# Redesigning an antibody against the mite allergen Pso o 2

The target was Pso o 2, a group 2 allergen from the mite Psoroptes ovis: GKVKFQDCGKGEVESLEVEGCSGDYCVIHKGKKLDLAISVTSNQDSANLKLDIVADINGVQIEVPGVDHDGCHYVKCPIKKGQHFDVKYTYSIPAILPTTKAKIIAKIIGDKGLGGCIVINGEIQD

The starting binder was an antibody Fv: VH: QVQLVQSGAEVKKPGASVKVSCKASGYFFVFFEMHWVRQAPGQGLEWMGRIQPVNGVTKYAPRLQDRVTMTRDTSTSTVYMELSSLRSEDTAVYYCARLSRVSGSYWGQGTTVTVSS VL: DVVMTQSPLSLPVTLGQPASISCKSSQSFSLSYEGLDFNWFQQRPGQSPRRLIYEVSKRDSGVPDRFSGSGSGTDFTLKISRVEAEDVGVYYCMQGYEDPTTFGQGTRLEIK

Structure prediction before any mutation:
């Protein structure tokens, strides 16, 4: 469902949908797939698009494993300044991750820099 | 405290294999790639490859890909680098290193491998 | 393979004076999808390397603010604003934009 997020960019991310989540806290389950969609208005012309996802666990930042960082696999590049686009992504949650609470910091980065940034609170469960 | 502790020095003959271990502690092992870098006496650094501990996926330097194997054991938070068909030019200090796109990097103490007849 | 060329290879410096090390890549880079960006490492005599700079200009944990990195395209620079005795060692640049990851040949910094 619709997820509330903290904006760490300049309003480029319009909405976040996560299957099995709603509100301002997501619980995800190890060994399952997580379907999500991020709606964005581009702040730049860009031939490339990088997806950068970091977890903050107890103040320690870590890269989320198993992420395909090439956003052009999920949207048609190049993108134009002012263009609306959706990133639809299925993340396979590795079974060996620890059970823990985390903040997820997700960024979309183009050729000219940051194109969107959101923070989501959640936790990893069995 | 993050620590990377490597296995001890090895002396090998040409044609043998060596397997070096790197035990990690003080952090969530599965979240960080582990790199292997070697340094021949008096020479610079040479990247050998990397492994993702979460899934075991590897990438090797093309020069070494036919002779190097990297594995991990998540239950002991340990990565391994095995180099086969050793030659005298493989004499080097071998390092494991946790390198990432975020702040915080760490190197093991190094493992000297000497290949001589 | 991307070739990283450092200059100078030997850098004698007077204590308290600035130092600058150049690293040039054989090609420019687009966004990195699979690896590390641009990094600088220090190796003190008899020690393991340590990372000083990541993402071109960010200081790694515990690195003094006298170290700074900059660059774009093919040209990258490490600067030390005031060299101290503990800065003696060899400095390596590294590109992690494209596999295989490659290092520069090293710059030996010495106190003269």
């Amino acid at each position: 469902g619709k997820v509330k997020f903290q904006d760490c960019g300049k309003g480029e991310v319009e909405s976040l949908e996560v299957e099995g989540c709603s509100g301002d806290y997501c619980v995800i389950h190890k060994g399952k797939k997580l379907d999500l969609a991020i709606s964005v208005t581009s702040n730049q012309d860009s031939a490339n698009l990088k997806l950068d996802i970091v977890a903050d666990i107890n103040g320690v930042q870590i890269e989320v494993p198993g992420v395909d960082h090439d956003g052009c696999h999920y949207v048609k590049c190049p993108i134009k300044k002012g263009q609306h686009f959706d990133v639809k992504y299925t993340y396979s949650i590795p079974a060996i991750l620890p059970t823990t609470k985390a903040k997820i910091i997700a960024k979309i980065i183009g050729d000219k820099g940051l194109g969107g940034c959101i923070v989501i609170n959640g936790e990893i469960q069995d | 405290q993050v620590q990377l502790v490597q296995s001890g020095a090895e002396v090998k003959k040409p044609g043998a294999s060596v397997k070096v271990s790197c035990k990690a502690s003080g952090y969530f092992f599965v979240f960080f790639e582990m790199h292997w870098v070697r340094q021949a006496p008096g020479q610079g650094l040479e990247w050998m490859g990397r492994i993702q501990p979460v899934n075991g996926v590897t990438k090797y330097a093309p020069r070494l890909q036919d002779r190097v194997t990297m594995t991990r054991d998540t239950s002991t938070s340990t990565v391994y680098m095995e180099l086969s068909s050793l030659r005298s030019e493989d004499t080097a200090v071998y390092y494991c290193a946790r390198l990432s796109r975020v702040s915080g990097s760490y190197w093991g103490q190094g493992t000297t491998v000497t290949v001589s007849s | 393979d991307v070739v990283m060329t450092q200059s100078p290879l030997s850098l004698p410096v007077t204590l308290g004076q600035p130092a600058s090390i150049s690293c040039k890549s054989s090609q420019s880079f687009s966004l990195s999808y699979e690896g590390l960006d641009f990094n600088w490492f220090q190796q003190r005599p008899g020690q393991s390397p340590r990372r000083l700079i990541y993402e071109v200009s960010k200081r790694d944990s515990g690195v003094p603010d006298r170290f700074s990195g900059s660059g774009s395209g093919t040209d990258f620079t490490l600067k030390i604003s005031r060299v101290e005795a503990e800065d003696v060692g060899v400095y390596y640049c590294m590109q992690g934009y494209e596999d295989p990851t490659t290092f520069g040949q090293g710059t030996r910094l010495e106190i003269k």

HC and LC mark the antibody's heavy and light chains, each numbered sequentially rather than by an antibody scheme. Nobody measured binding here: every structure and outcome is a computed prediction.

The site had two kinds of surface. HC Phe28, Val30, Phe31, Phe32 and Val54 covered a hydrophobic patch that included target Ile57, Ile62, Pro65, Pro94, Ile96, Leu97 and Pro98. HC Arg101 and the CDR-L1 loop faced a more polar region around target Lys50, where the arginine formed a salt bridge with target Glu63. Each variant was built on the best design so far, the incumbent, and compared with it.

## LC Y33W

What LC Y33W did to predicted binding was weaken it sharply. The CDR-L1 tyrosine had rested against target Lys50, His69 and Asp70, but with tryptophan the antibody could not be placed reliably. The larger ring may have been hard to accommodate.

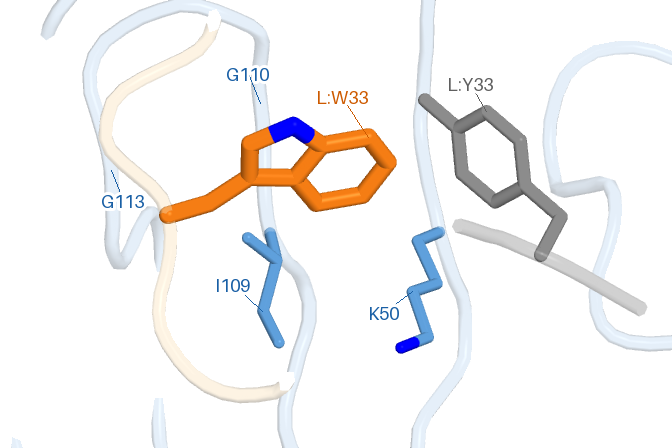
LC Y33W, with the old binder overlaid on the new pose, the old side chain gray, the new one orange, and target Lys50, Ile109, Gly110 and Gly113 blue. In every panel, a dashed line is a polar contact in that particular model; the text counts only contacts that most of the models share.

## HC F28M and F31R, LC L31W and Y33H

For modelled binding, combining HC F28M and F31R with LC L31W and Y33H was highly detrimental. No dependable pose emerged. HC Phe31 had lain among target Ile57, Ile62, Pro65, Leu97 and Pro98, a plausibly poor home for arginine's charge, although the other substitutions also replaced contacting residues.

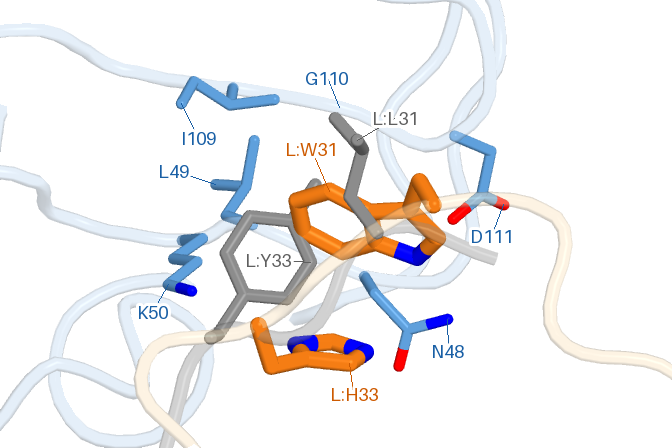
LC L31W and Y33H near target Asn48, Lys50 and Ile109, with the old binder overlaid on the new pose.

## LC S30G

Per the model, LC S30G probably boosted affinity, and this variant became the incumbent. The serine had made no lasting contact, and glycine only grazed target Asn48 and Asp111. Elsewhere, HC Thr74 gained contact with target Ile96, and HC Val102 with target Ile62. A more flexible CDR-L1 may have let the antibody settle differently.

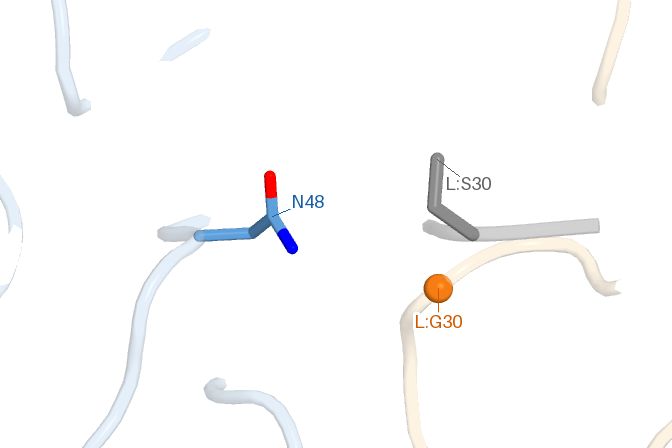
LC S30G beside target Asn48.

## HC V54K

HC V54K greatly weakened predicted binding. The CDR-H2 valine had nestled against target Pro65, Pro94, Ile96 and Leu97, whereas lysine left the pose uncertain. These nonpolar neighbours probably offered nothing to repay the cost of stripping water from a charge.

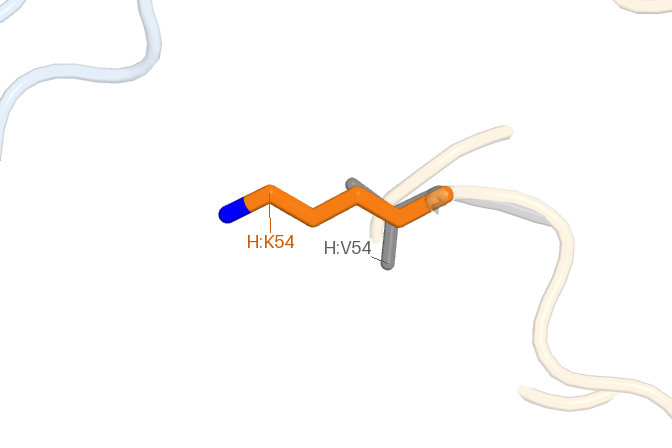
HC V54K, with the old binder overlaid on the new pose and no target residue near enough to draw.

## HC F31I, V54I and R101S, LC E34K

As far as computed binding went, HC F31I, V54I and R101S with LC E34K were very harmful. The model found no convincing complex. Serine could not keep HC Arg101's salt bridges to target Asp52 and Glu63, and LC E34K reversed a charge that had paired with target Lys107. Either could explain the loss, as could the isoleucines reshaping the hydrophobic contact.

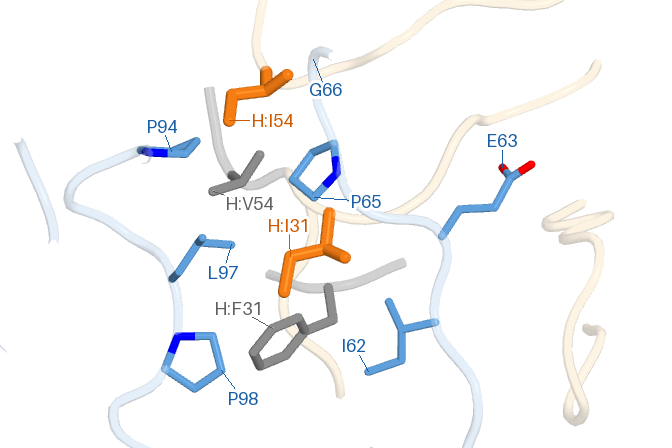
HC F31I and V54I near target Ile62, Pro65, Pro94, Leu97 and Pro98.

## HC V102P, LC G30L and E34G

According to the model, HC V102P with LC G30L and E34G probably lowered affinity a great deal. The pose became unreliable. HC Val102 had leaned on target Gln61 and Ile62, and proline may have distorted its CDR-H3 loop. The variant also gave up LC Gly30 and the acid facing target Lys107, so no single cause stood out.

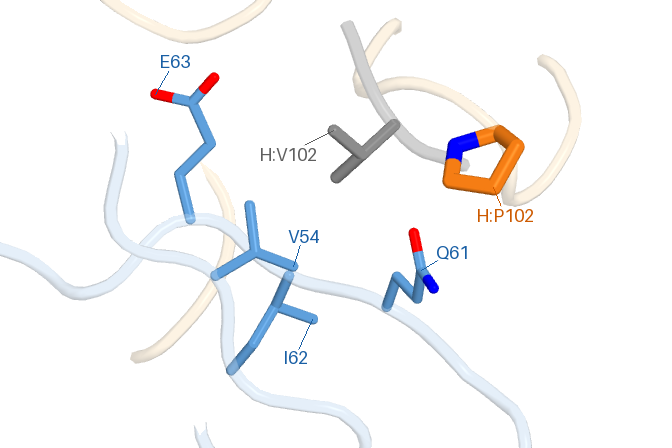
HC V102P near target Val54, Gln61, Ile62 and Glu63.

## HC F31W, R101Y and V102M

The predicted effect of HC F31W, R101Y and V102M was much weaker binding. No trustworthy arrangement remained to inspect. Tyrosine lacked the charge that had paired HC Arg101 with target Asp52 and Glu63, while tryptophan and methionine may have crowded target Ile62.

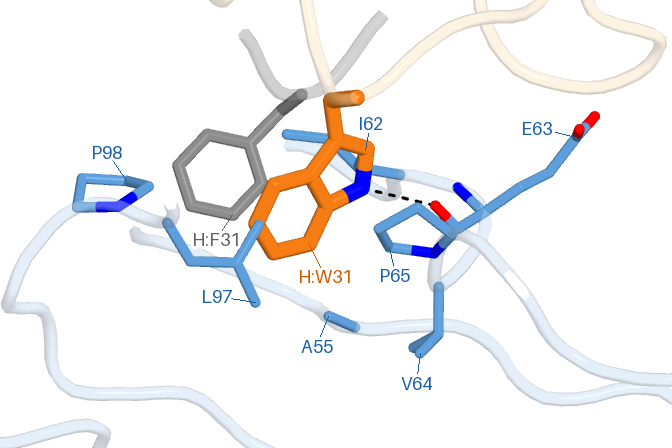
HC F31W near target Ile62, Pro65, Leu97 and Pro98.

## HC F31L and P53A, LC L31E and Y97E

For predicted binding, HC F31L and P53A with LC L31E and Y97E were highly beneficial, and all were carried forward. In CDR-L3, LC Tyr97 had simply rested against target Lys50, whereas glutamate formed a salt bridge with it. LC Glu31 gave up leucine's contacts with target Lys50 and Gly110 and brushed target Asp111 and Lys112. LC Glu34 gained packing against target Ile109.

HC Leu31 kept target Ile62 and Pro98 but let go of Ile57 and Leu97. HC Ala53 just reached target Ile96, which HC Thr74 lost. The new charge pair was an attractive explanation for the gain, but it was never tested alone.

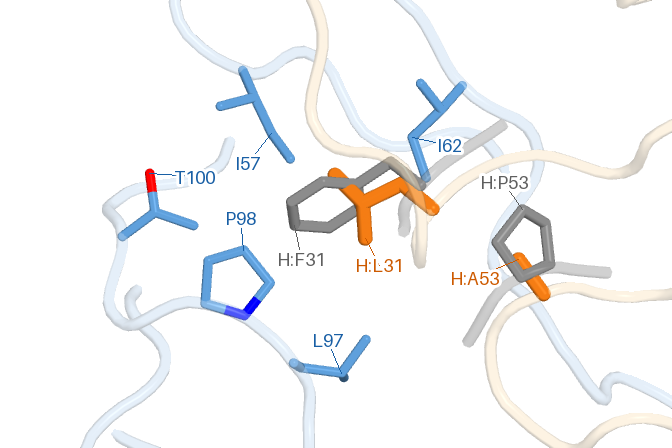
HC F31L and P53A near target Ile57, Ile62, Leu97 and Pro98.

## HC F28I, LC E34F, G35F and D37Y

The model suggested that HC F28I with LC E34F, G35F and D37Y cut affinity steeply. LC Phe34 lost the salt bridge to target Lys107 and found no new partner. LC Phe35 kept a backbone hydrogen bond to target Lys50 and added packing against Lys107, Ile109 and Leu114. HC Ile28 still met target Pro98, and LC Tyr37 made no stable contact. Extra aromatic surface apparently did not make up for what was lost.

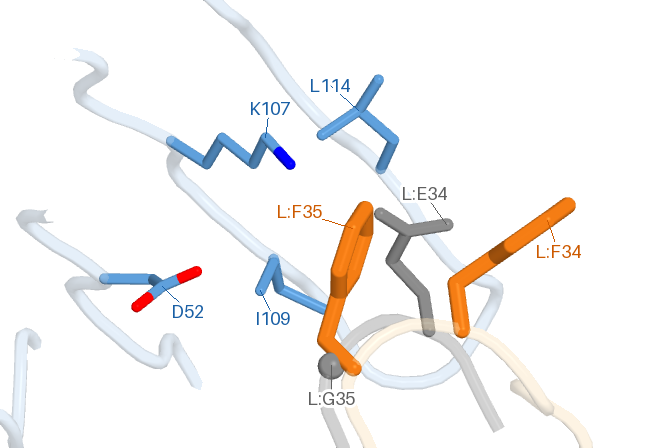
LC G35F and E34F near target Asp52, Lys107, Ile109 and Leu114.

## HC V54E

What HC V54E did to modelled binding was weaken it severely. Valine's fit against target Pro65, Pro94 and Ile96 gave way to an unresolved pose. Since lysine had also failed here, the likely problem was charge of either sign against a nonpolar surface.

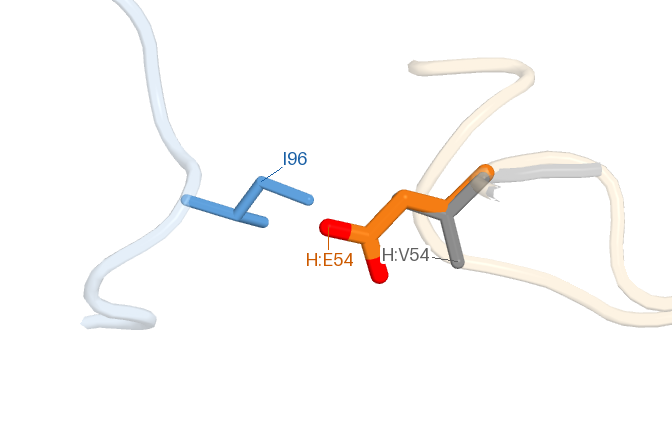
HC V54E near target Ile96, with the old binder overlaid on the new pose.

## LC E98H

As far as predicted binding went, LC E98H was about neutral, and it was not kept. Neither side chain engaged the target steadily from this CDR-L3 position. New hydrogen bonds appeared from HC Ser103 to target Gln61 and from LC Ser32 to target Asp111, without evident benefit.

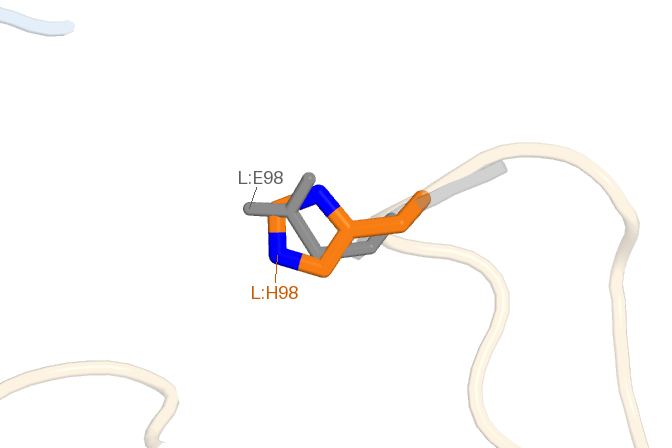
LC E98H, with no target residue near enough to draw.

## HC V54Y, R101K and V102M

Per the model, HC V54Y, R101K and V102M probably lowered affinity substantially. HC Tyr54 kept valine's partners and added target Gly66, while HC Met102 traded target Ile62 for target Val54. HC Lys101 still touched target Glu63, but the salt bridges to it and Asp52 were gone. Arginine's broad, forked tip may span those acids better, though this variant did not isolate that effect.

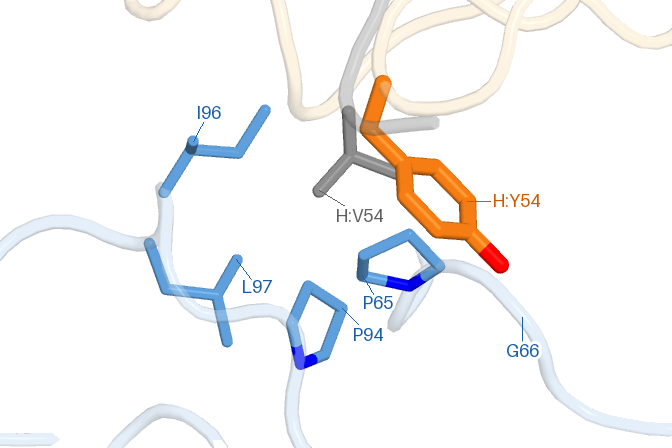
HC V54Y near target Pro65, Gly66, Pro94 and Ile96.

## LC E34G

LC E34G weakened computed binding. Glycine lost both the salt bridge to target Lys107 and the packing against Ile109, and neighbouring LC Gly35 lost its backbone hydrogen bond to target Lys50. New contacts from LC Tyr33 to target Lys50 and Ile109 did not compensate. Made alone, this substitution gave the clearest evidence for the glutamate's value.

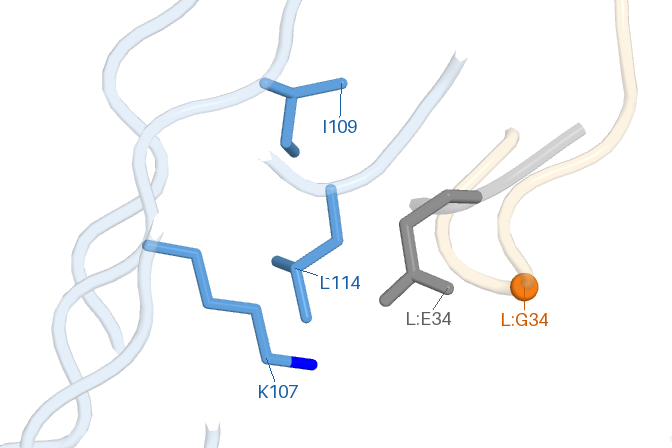
LC E34G near target Lys107, Ile109 and Leu114.

## HC L31F

For modelled binding, HC L31F was roughly neutral, so leucine stayed. The restored ring added target Ile57, Pro65 and Leu97 to leucine's Ile62 and Pro98. Wider contact brought no advantage, suggesting that either hydrophobic residue sufficed and that HC F31L had not driven the earlier gain.

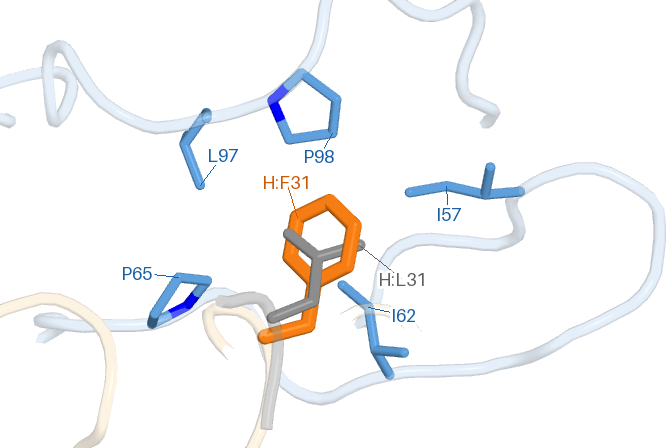
HC L31F among target Ile57, Ile62, Pro65, Leu97 and Pro98.

## HC L31F, LC E31G, E34G and E97Y

The model indicated that HC L31F with LC E31G, E34G and E97Y probably reduced affinity greatly. The pose shifted. LC Tyr97 made packing contacts and hydrogen bonds around target Asn48, Lys50 and Asp111, and the glycines bonded to the target backbone at Lys112 and Leu114. But the salt bridges to target Lys50 and Lys107 vanished, HC Phe32 lost target Ile62, and HC Val54 lost target Ile96. Because HC L31F alone was neutral, losing the LC glutamates was the likelier cause.

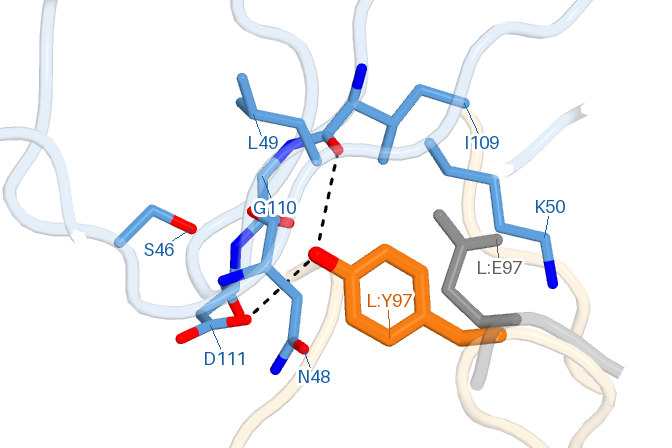
LC E97Y near target Asn48, Lys50, Ile109 and Asp111, with the old binder overlaid on the new pose.

## HC L31F and E33Y, LC S32A

What HC L31F and E33Y with LC S32A did to predicted binding was weaken it. HC Phe31 again reached target Ile57 and Leu97, and HC position 33 had no stable contact before or after. LC Ala32 lost serine's light touch on target Asp111, Lys112 and Gly113, while LC Glu34 slipped off target Ile109. These small changes did not clearly explain the decline.

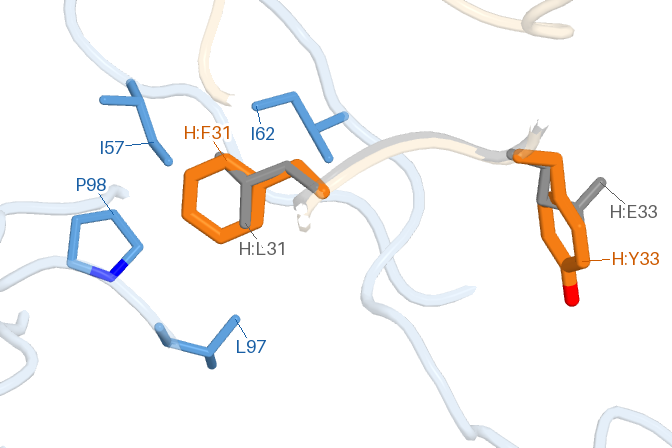
HC L31F and E33Y with target Ile57, Ile62, Leu97 and Pro98.

## HC F28D and N55D, LC Y33E

As far as computed binding went, HC F28D and N55D with LC Y33E were slightly beneficial, and this variant became the incumbent. HC Asp28 only skimmed target Pro98, where phenylalanine had packed. The other positions held no steady contact before or after. The contacts did not account for the gain, though longer-range attraction to target lysines was possible.

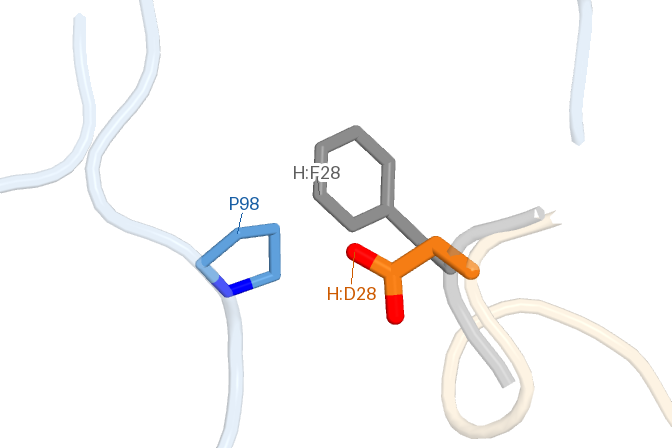
HC F28D beside target Pro98.

## HC L31F alongside the added acids

Per the model, HC L31F probably left this incumbent's affinity about the same, and it was not adopted. Phenylalanine added target Ile57 and Leu97 to leucine's contacts, again suggesting that the smaller side chain covered enough of the patch.

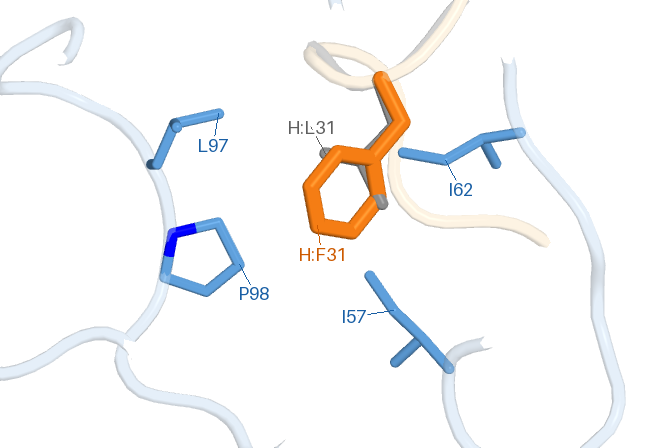
HC L31F near target Ile57, Ile62, Leu97 and Pro98.

## What Pso o 2 wanted from a binder

The best design overall was: VH: QVQLVQSGAEVKKPGASVKVSCKASGYDFVLFEMHWVRQAPGQGLEWMGRIQAVDGVTKYAPRLQDRVTMTRDTSTSTVYMELSSLRSEDTAVYYCARLSRVSGSYWGQGTTVTVSS VL: DVVMTQSPLSLPVTLGQPASISCKSSQSFGESEEGLDFNWFQQRPGQSPRRLIYEVSKRDSGVPDRFSGSGSGTDFTLKISRVEAEDVGVYYCMQGEEDPTTFGQGTRLEIK

It carried HC F28D, F31L, P53A and N55D, and LC S30G, L31E, Y33E and Y97E. Its interface was modelled with confidence, and it was predicted to bind far better than the starting antibody.

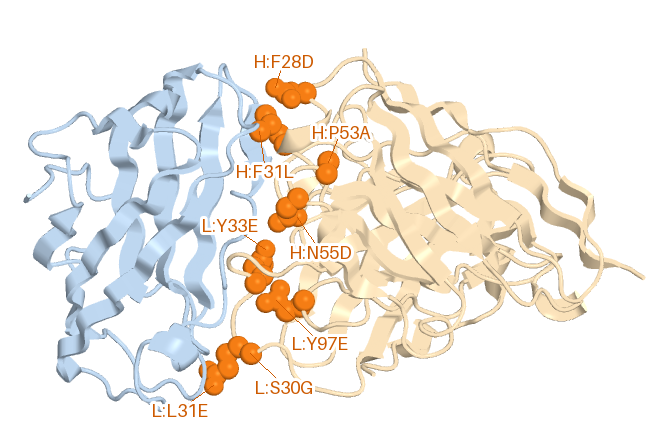
The whole final complex, with the target pale blue, the binder pale orange and side chains that differ from the start as orange spheres.

On the hydrophobic patch, the predictions favored nonpolar side chains: valine at HC 54 against target Pro65, Pro94 and Ile96, and either leucine or phenylalanine at HC 31 against target Ile62 and Pro98. HC Val30, Phe32 and Val102 completed that surface, though none was varied alone.

On the polar side, they favored matched charges: LC Glu34 for target Lys107, LC Glu97 for target Lys50, and HC Arg101 for target Asp52 and Glu63. Of these, only LC Glu34 was tested by itself. Glycine helped at LC 30, and LC Glu31 and Gly35 supplied backbone hydrogen bonds to target Asp111 and Lys50, respectively.

The predictions argued against charge at HC 54, tryptophan at LC 33 in the starting design, and combinations that gave up the salt bridges, even when new packing or hydrogen bonds appeared in their place.